Substitutions in a nanobody against a Nitrospiraceae [Fe-S]-binding protein

Our target is an iron-sulfur ([Fe-S]) binding protein from Nitrospiraceae, possibly a single domain of it. The site takes in a helix, several strands and nearby loops.

Target sequence: MDATNVETQDPVITLTDAAVKEVKRLINVQGIEEGGLRLGVKGGGCSGLSYTINFDDKIGQYDQVHEIDGVKVIIDAKSAIYLQGTQLDYQKDLMGGNFKFLNPNANKTCGCGESFSA

Starting nanobody: QVQLQESGGGLVQAGGSLRLSCAASGNTSRILVDGWYRQAPGKERELVASIIFYGGTDYADSVKGRFTISRDNAKNTVYLQMNSLKPEDTAVYYCAASSEIYVGSPFHSSNFYDYWGQGTQVTVSS

Predicted starting complex, target first:
Amino acid sequence: MDATNVETQDPVITLTDAAVKEVKRLINVQGIEEGGLRLGVKGGGCSGLSYTINFDDKIGQYDQVHEIDGVKVIIDAKSAIYLQGTQLDYQKDLMGGNFKFLNPNANKTCGCGESFSA
Amino acid sequence: QVQLQESGGGLVQAGGSLRLSCAASGNTSRILVDGWYRQAPGKERELVASIIFYGGTDYADSVKGRFTISRDNAKNTVYLQMNSLKPEDTAVYYCAASSEIYVGSPFHSSNFYDYWGQGTQVTVSS
């Protein structure tokens, strides 16, 4: 039977429209040809883990690469575990703009802000 | 590799102004955060001001309203405009840069900066 084995997988992470717009602007300002948004999770912060953002044009063998509304999103395999089900947002306030990760499955946030425990 | 070079330090009378510059060279397209730190003799290095390349700024309480950090992306240069200087502002001023944004983490921690300049002396006489 030629029933396709290809299943549309939910992306590891989603981006809000605000985040997509700001990421596209930043990639253009950085001048990174074919660059993408690299998302990660590293040790640090007051709850033990912190999200990281940078811009990268190198893709490792075990990186996941997603295209989300015209944004290339690069996530290493280890970070993907922690990023599953999260949403990246961008919010502008009186102190300037900030990216935020919205994670409905996090046990709690750190009292100092955006770090988390898993 | 990124190399940072400060300039603009010197001797100035209290109430005066100076503008510090931090020129970045090397692989500067990866710089996302810049900061100015200062260290007076016998004291710990402290954050003065920071700027994320998309415009967010932060300042130490002791300099708010008197100091302004800004960035000229075309020149890969970060400035610290210091007005209404006080003798307490006397210190070696260091610029610093990072290639990563730690979401939600305060950038006043020196542990988050990958690159540092050699420092420039600012001396404010009474």

Residues are numbered sequentially along each chain, with no antibody numbering scheme. Every structure and change in binding here is computed rather than measured. Each round alters the template, meaning the best design so far, and is judged against it.

Round 1. Binder L32, in CDR1, rests against target N54 and F55. Judge the L32I variant: does predicted binding drop? Result: Yes, it drops. The variant has no reliable placement on the target. Isoleucine is as hydrophobic as leucine but branches nearer the backbone, so shape probably matters here. We keep leucine.

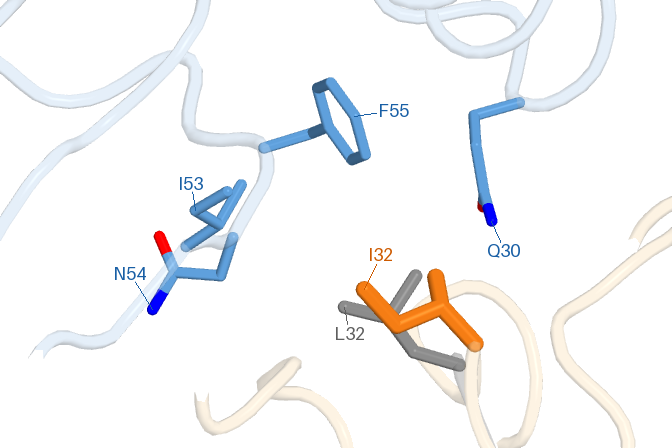
L32I beside target Q30, I53, N54 and F55, with the old side chain gray, the new one orange and target residues blue. Each close-up shows one of several predicted models, with close polar atoms joined by dashes; the discussion ignores those that don't recur across predictions.

Round 2. Binder R30, also in CDR1, forms a salt bridge with target D57. What is the expected binding outcome of R30E? Result: Probably diminished binding. No dependable pose emerges. Glutamate cannot pair with an aspartate, and losing that attraction is a likely cause. Arginine stays.

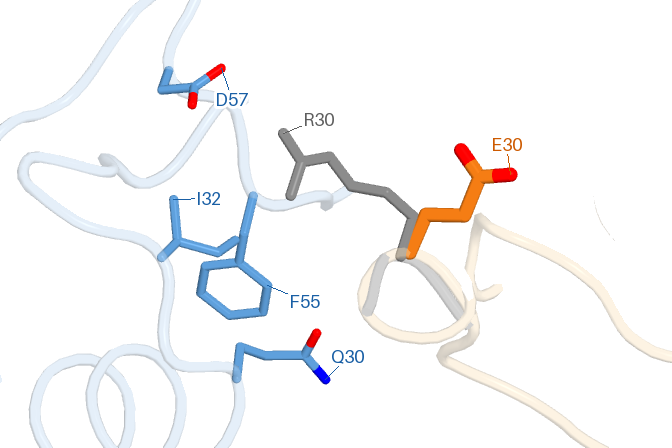
R30E, laid onto the earlier design's pose, with target Q30, I32, F55 and D57.

Round 3. In CDR2, binder Y54 lies against target L26, G97 and F99. Is Y54H predicted to enhance binding? Result: No, binding is essentially unaltered. Histidine only grazes target R25 and V29. Elsewhere, binder E100, I101 and Y102 gain packing on target N54, F99 and K42 respectively, while binder F53 leaves target F55 and binder V103 leaves target E114. The gains may offset the losses. The template keeps tyrosine.

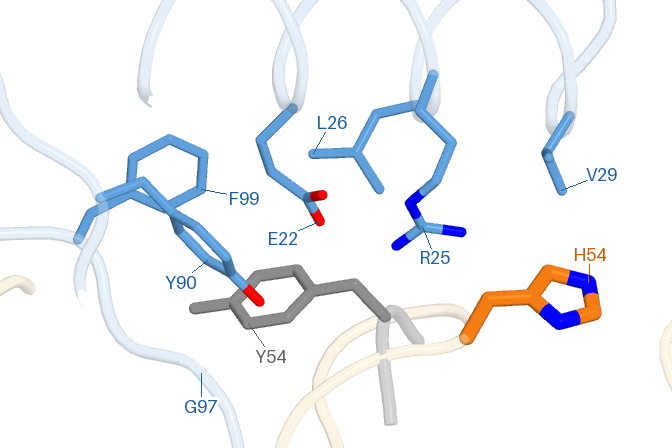
Y54H with target E22, R25, L26, V29, Y90, G97 and F99.

Round 4. In CDR3, binder V103 makes a backbone-to-backbone hydrogen bond with target Y51 and nestles among target Y51, I53, F101 and E114. Binder G104 just brushes target C112 and E114. Does V103A/G104L make a better or a worse predicted binder? Result: A worse binder. Its position on the target is uncertain. Alanine may underfill the hydrophobic patch, or leucine may crowd the space beside it; the pair cannot tell us which. Neither is kept.

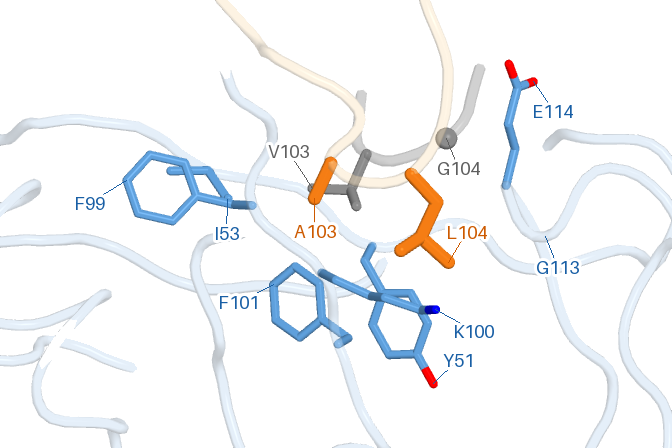
V103A/G104L with target Y51, I53, F99, K100, F101, G113 and E114.

Round 5. Consider binder V103 alone, bonded to the target Y51 backbone and packed beside target I53 and F101. If we swap in V103W, is the binder expected to hold on any differently? Result: Yes, it loses hold. No convincing complex is found. The large indole ring probably cannot fit while the two backbones stay close enough to pair. Valine remains.

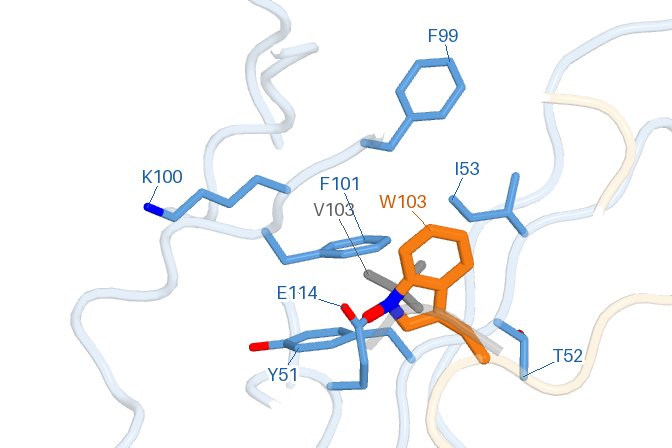
V103W with target Y51, T52, I53, F99, K100, F101 and E114.

Round 6. Binder G56, in CDR2, has no consistent contact with the target. Assume G56T is introduced. Is binding predicted to drop? Result: No, it is predicted to stay level. Threonine hydrogen-bonds to the backbone of target G97, but a surface hydrogen bond often just replaces one with water, which may explain the lack of gain. The template is unchanged.

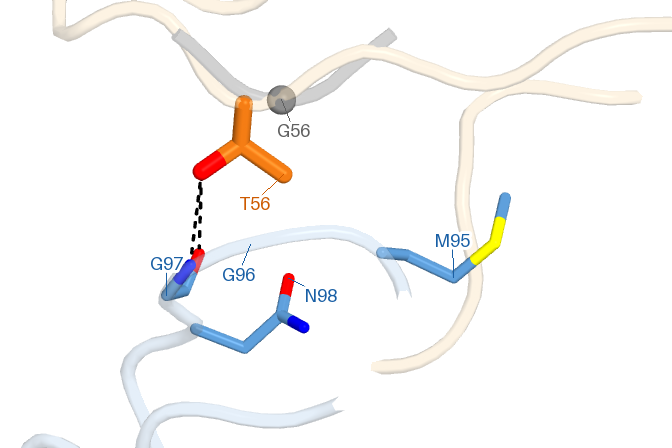
G56T with target M95, G96, G97 and N98.

Round 7. Binder G56 still lacks a steady partner, and binder S99, in CDR3, only skims target N54. Judge G56A/S99R: does predicted binding drop? Result: No, it climbs. A56 packs against target G96, while R99 lightly touches target I53 and N54. Binder R30 and E100 add packing on target D57 and N54 respectively, though binder F53 loses target F55 and binder V103 loses target E114. Alanine may steady its loop, or arginine may suit this acidic target, but we cannot credit either alone. Both enter the template.

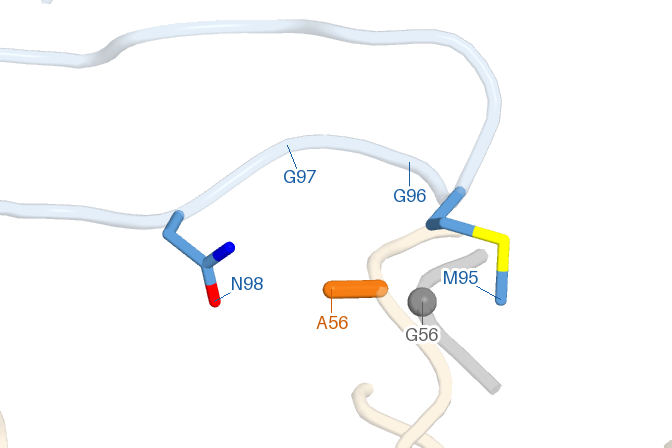
G56A with target M95, G96, G97 and N98.

Round 8. Binder G55, in CDR2, makes only glancing contact with target M95. Binder V103 bonds to the target Y51 backbone and now sits among target Y51, I53, K100 and F101. What is the expected outcome of G55L/V103L? Result: Probably diminished binding. L103 keeps the backbone bond and most of the packing, trading target K100 for F99. L55 merely brushes target R25, and binder A56 comes away from target G96. Leucine may disturb the CDR2 turn, or suit the CDR3 strand less well than valine. Both are dropped.

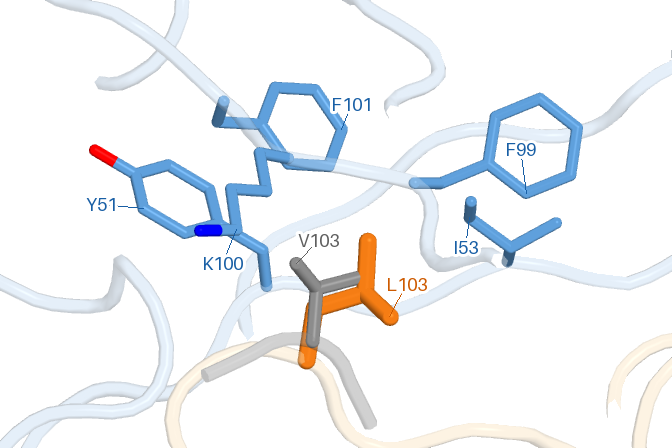
V103L with target Y51, I53, F99, K100 and F101.

Round 9. Binder F53, in CDR2, leans on V29 and Q30 of the target helix. Is F53A predicted to enhance binding? Result: Yes, it enhances binding. Alanine hardly reaches target R25, L26 and Q30, and binder A56 loses target G96. However, the backbone of binder S29 now hydrogen-bonds to target Q30, binder R30 bonds to the target E34 backbone, and binder E100 packs on target T52. Removing the ring plausibly lets CDR1 settle closer. F53A joins the template.

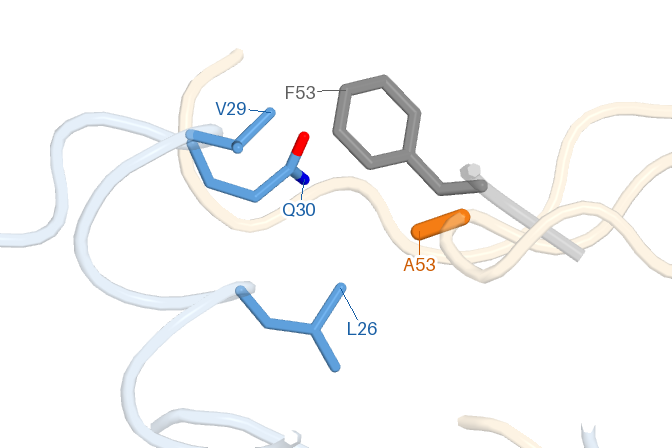
F53A with target L26, V29 and Q30.

Round 10. Binder Y54 now packs among target L26, Y90, G97, N98 and F99. Binder V103 pairs with the target Y51 backbone and touches target Y51, I53 and F101. Would you call Y54W/V103P a better or a worse predicted binder? Result: A much worse binder. W54 retains target L26, Y90 and F99 and bonds to the target G97 backbone. P103 still touches target I53 and F101 but loses Y51, and binder S29 loses its bond to target Q30. Proline has no backbone NH to donate, so broken strand pairing is a likely cause, though tryptophan may contribute. We keep neither.

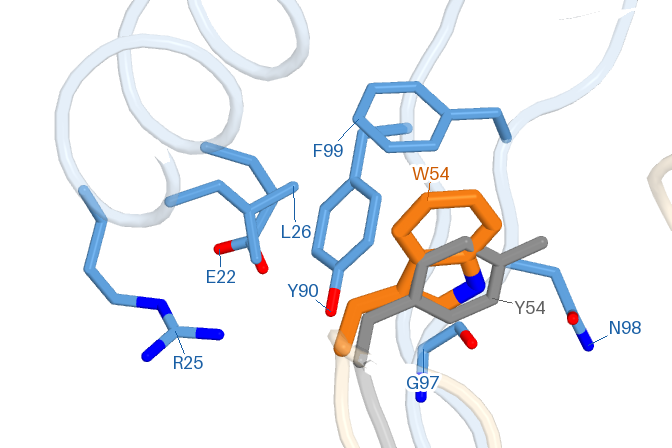
Y54W with target E22, R25, L26, Y90, G97, N98 and F99.

Round 11. Binder V103 has its backbone bond to target Y51 and its packing on target Y51, I53 and F101. With V103T, is the binder expected to hold on any differently? Result: Not really; about the same as before. Threonine preserves that bond and adds another to the target Y51 backbone. It loses target I53, and binder E100 stops packing on target K42. Its valine-like branched shape probably explains the tolerance. Valine stays.

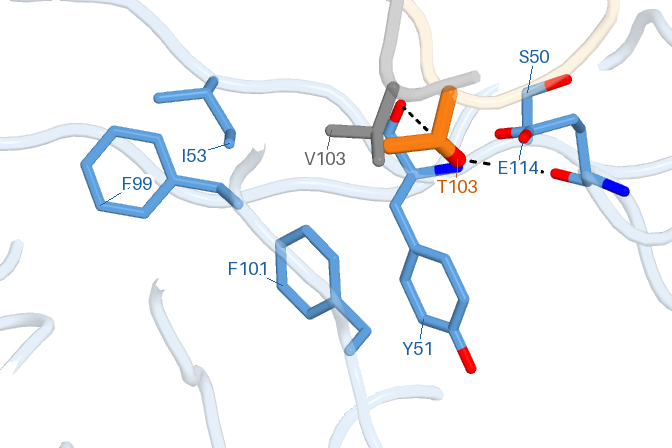
V103T with target S50, Y51, I53, F99, F101 and E114.

Round 12. Binder L32 still lies on target N54 and F55. Assume L32Y is introduced. Is binding predicted to drop? Result: Yes, and sharply. The variant cannot be placed with confidence. Taken with round 1, this suggests a snug space that suits leucine and tolerates neither different branching nor a large ring. Leucine is retained.

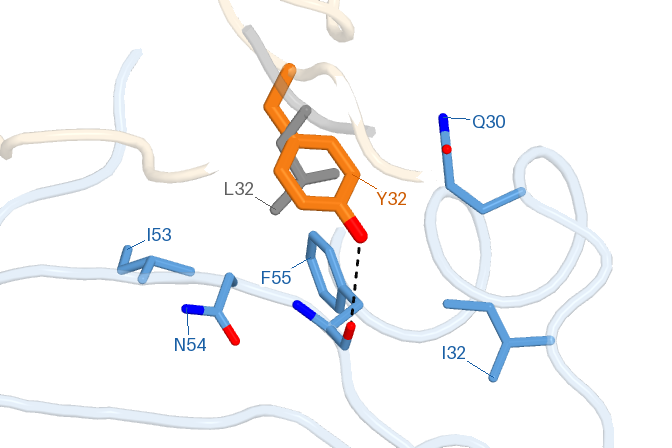
L32Y with target Q30, I32, I53, N54 and F55.

Round 13. Binder I101, in CDR3, pairs backbone to backbone with target I53. Judge I101V: does predicted binding drop? Result: No, it climbs. The backbone bond persists, and binder V103 regains its packing on target E114. Valine favors a strand with less bulk and may let CDR3 seat better, although the contacts explain little of the gain. I101V enters the template.

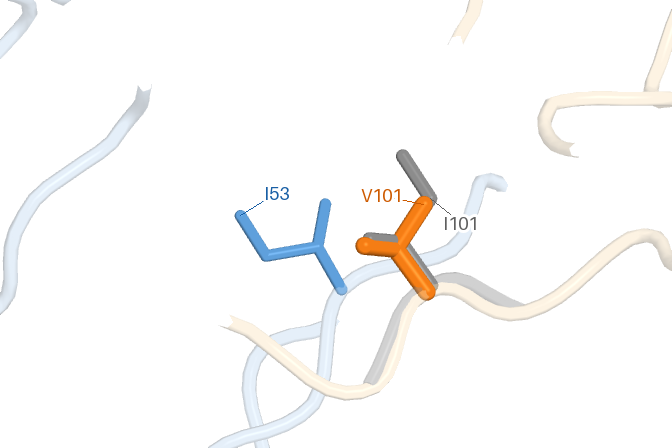
I101V with target I53.

Round 14. Binder G55 now grazes target M95, G96 and G97. What is the expected outcome of G55Y? Result: Probably greatly diminished binding. Tyrosine brushes target E22, R25, L26, Y90 and G97 without packing firmly, and binder S29 loses its bond to target Q30. The turn may need glycine's small size or flexibility, which would also fit round 8. Glycine stays.

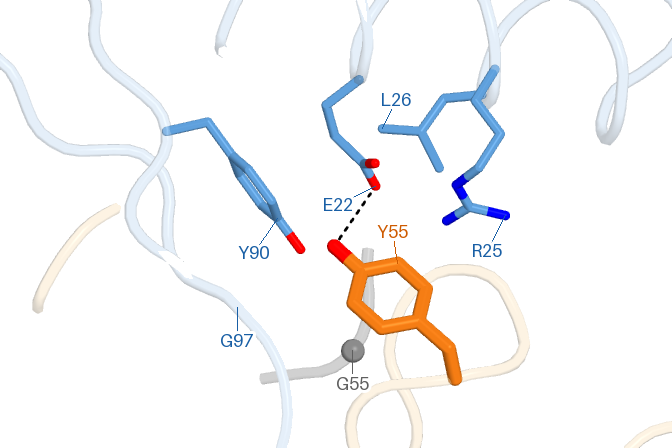
G55Y with target E22, R25, L26, Y90 and G97.

Round 15. Binder R30 salt-bridges target D57, packs on target F55 and D57, and bonds to the target E34 backbone. Is R30L predicted to enhance binding? Result: No, it reduces binding greatly. Leucine keeps only a faint contact with target F55. Binder E100 gains a hydrogen bond to target T52, but binder Y102 and V103 lose target K42 and E114 respectively. As round 2 suggests, arginine's positive charge and hydrogen bonding seem hard to replace. We keep it.

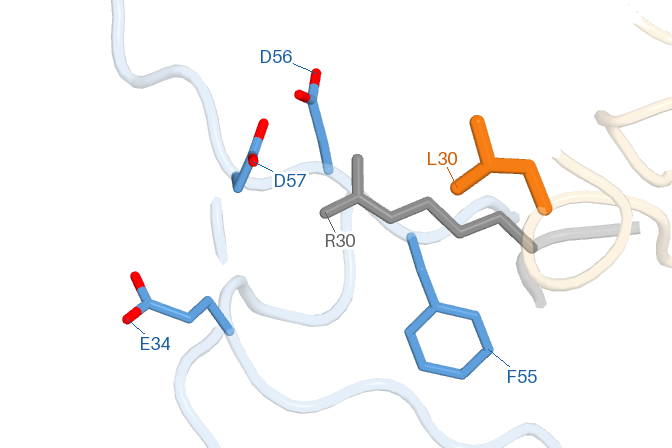
R30L with target E34, F55, D56 and D57.

Round 16. Binder V103 pairs with the target Y51 backbone and packs among target Y51, I53, F101 and E114. Does V103I make a better or a worse predicted binder? Result: Neither; it stays comparable. Isoleucine preserves all these contacts, and binder E100 adds a hydrogen bond to target T52. Like valine and threonine, it branches at the beta carbon, which probably suits this strand. The template keeps valine.

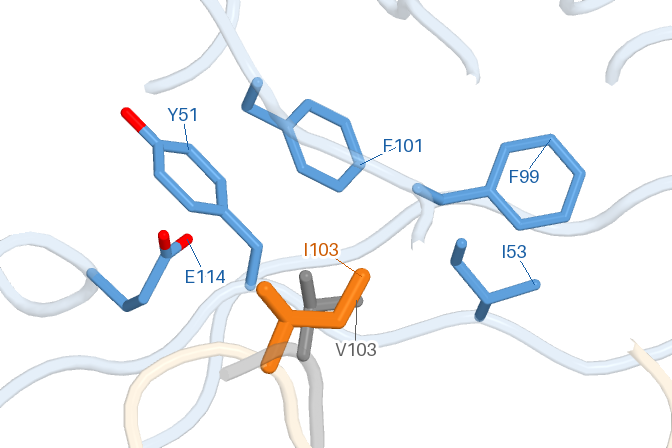
V103I with target Y51, I53, F99, F101 and E114.

The best design overall is the template from round 13, carrying F53A/G56A/S99R/I101V. It is predicted to bind far better than the starting nanobody, with moderate confidence in its modelled interface.

Final sequence: QVQLQESGGGLVQAGGSLRLSCAASGNTSRILVDGWYRQAPGKERELVASIIAYGATDYADSVKGRFTISRDNAKNTVYLQMNSLKPEDTAVYYCAASREVYVGSPFHSSNFYDYWGQGTQVTVSS

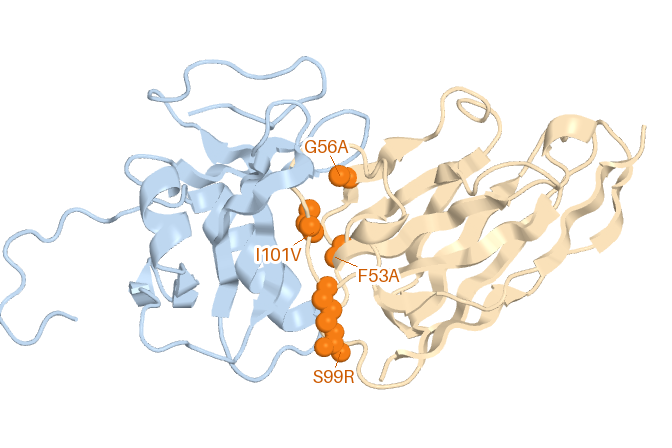
The final complex, with the target pale blue, the binder pale orange and side chains that differ from the start as orange spheres.

What does this target want from a binder? The predictions favor a CDR3 that pairs as a strand, with binder positions 101 and 103 bonded to the backbones of target I53 and Y51. Valine is preferred to isoleucine at 101. Position 103 suits a beta-branched residue, whether valine, isoleucine or threonine; tryptophan fares worse, as do the paired substitutions containing alanine, leucine or proline. Alongside, binder E100 salt-bridges target K42, and binder Y102 packs on target K42 and T52.

In CDR1, the predictions favor arginine at binder position 30, facing target D57, and leucine at 32, against target N54 and F55. Avoid glutamate or leucine at the former, and isoleucine or tyrosine at the latter.

In CDR2, they favor small residues around binder Y54, which packs near target L26, Y90 and F99 and can give way to histidine on the starting template. That means alanine at 53, glycine at 55 and alanine at 56, the last supported only together with R99. Above all, avoid bulk at binder positions 53 and 55, where leaving room appears to help the neighboring loop meet the target.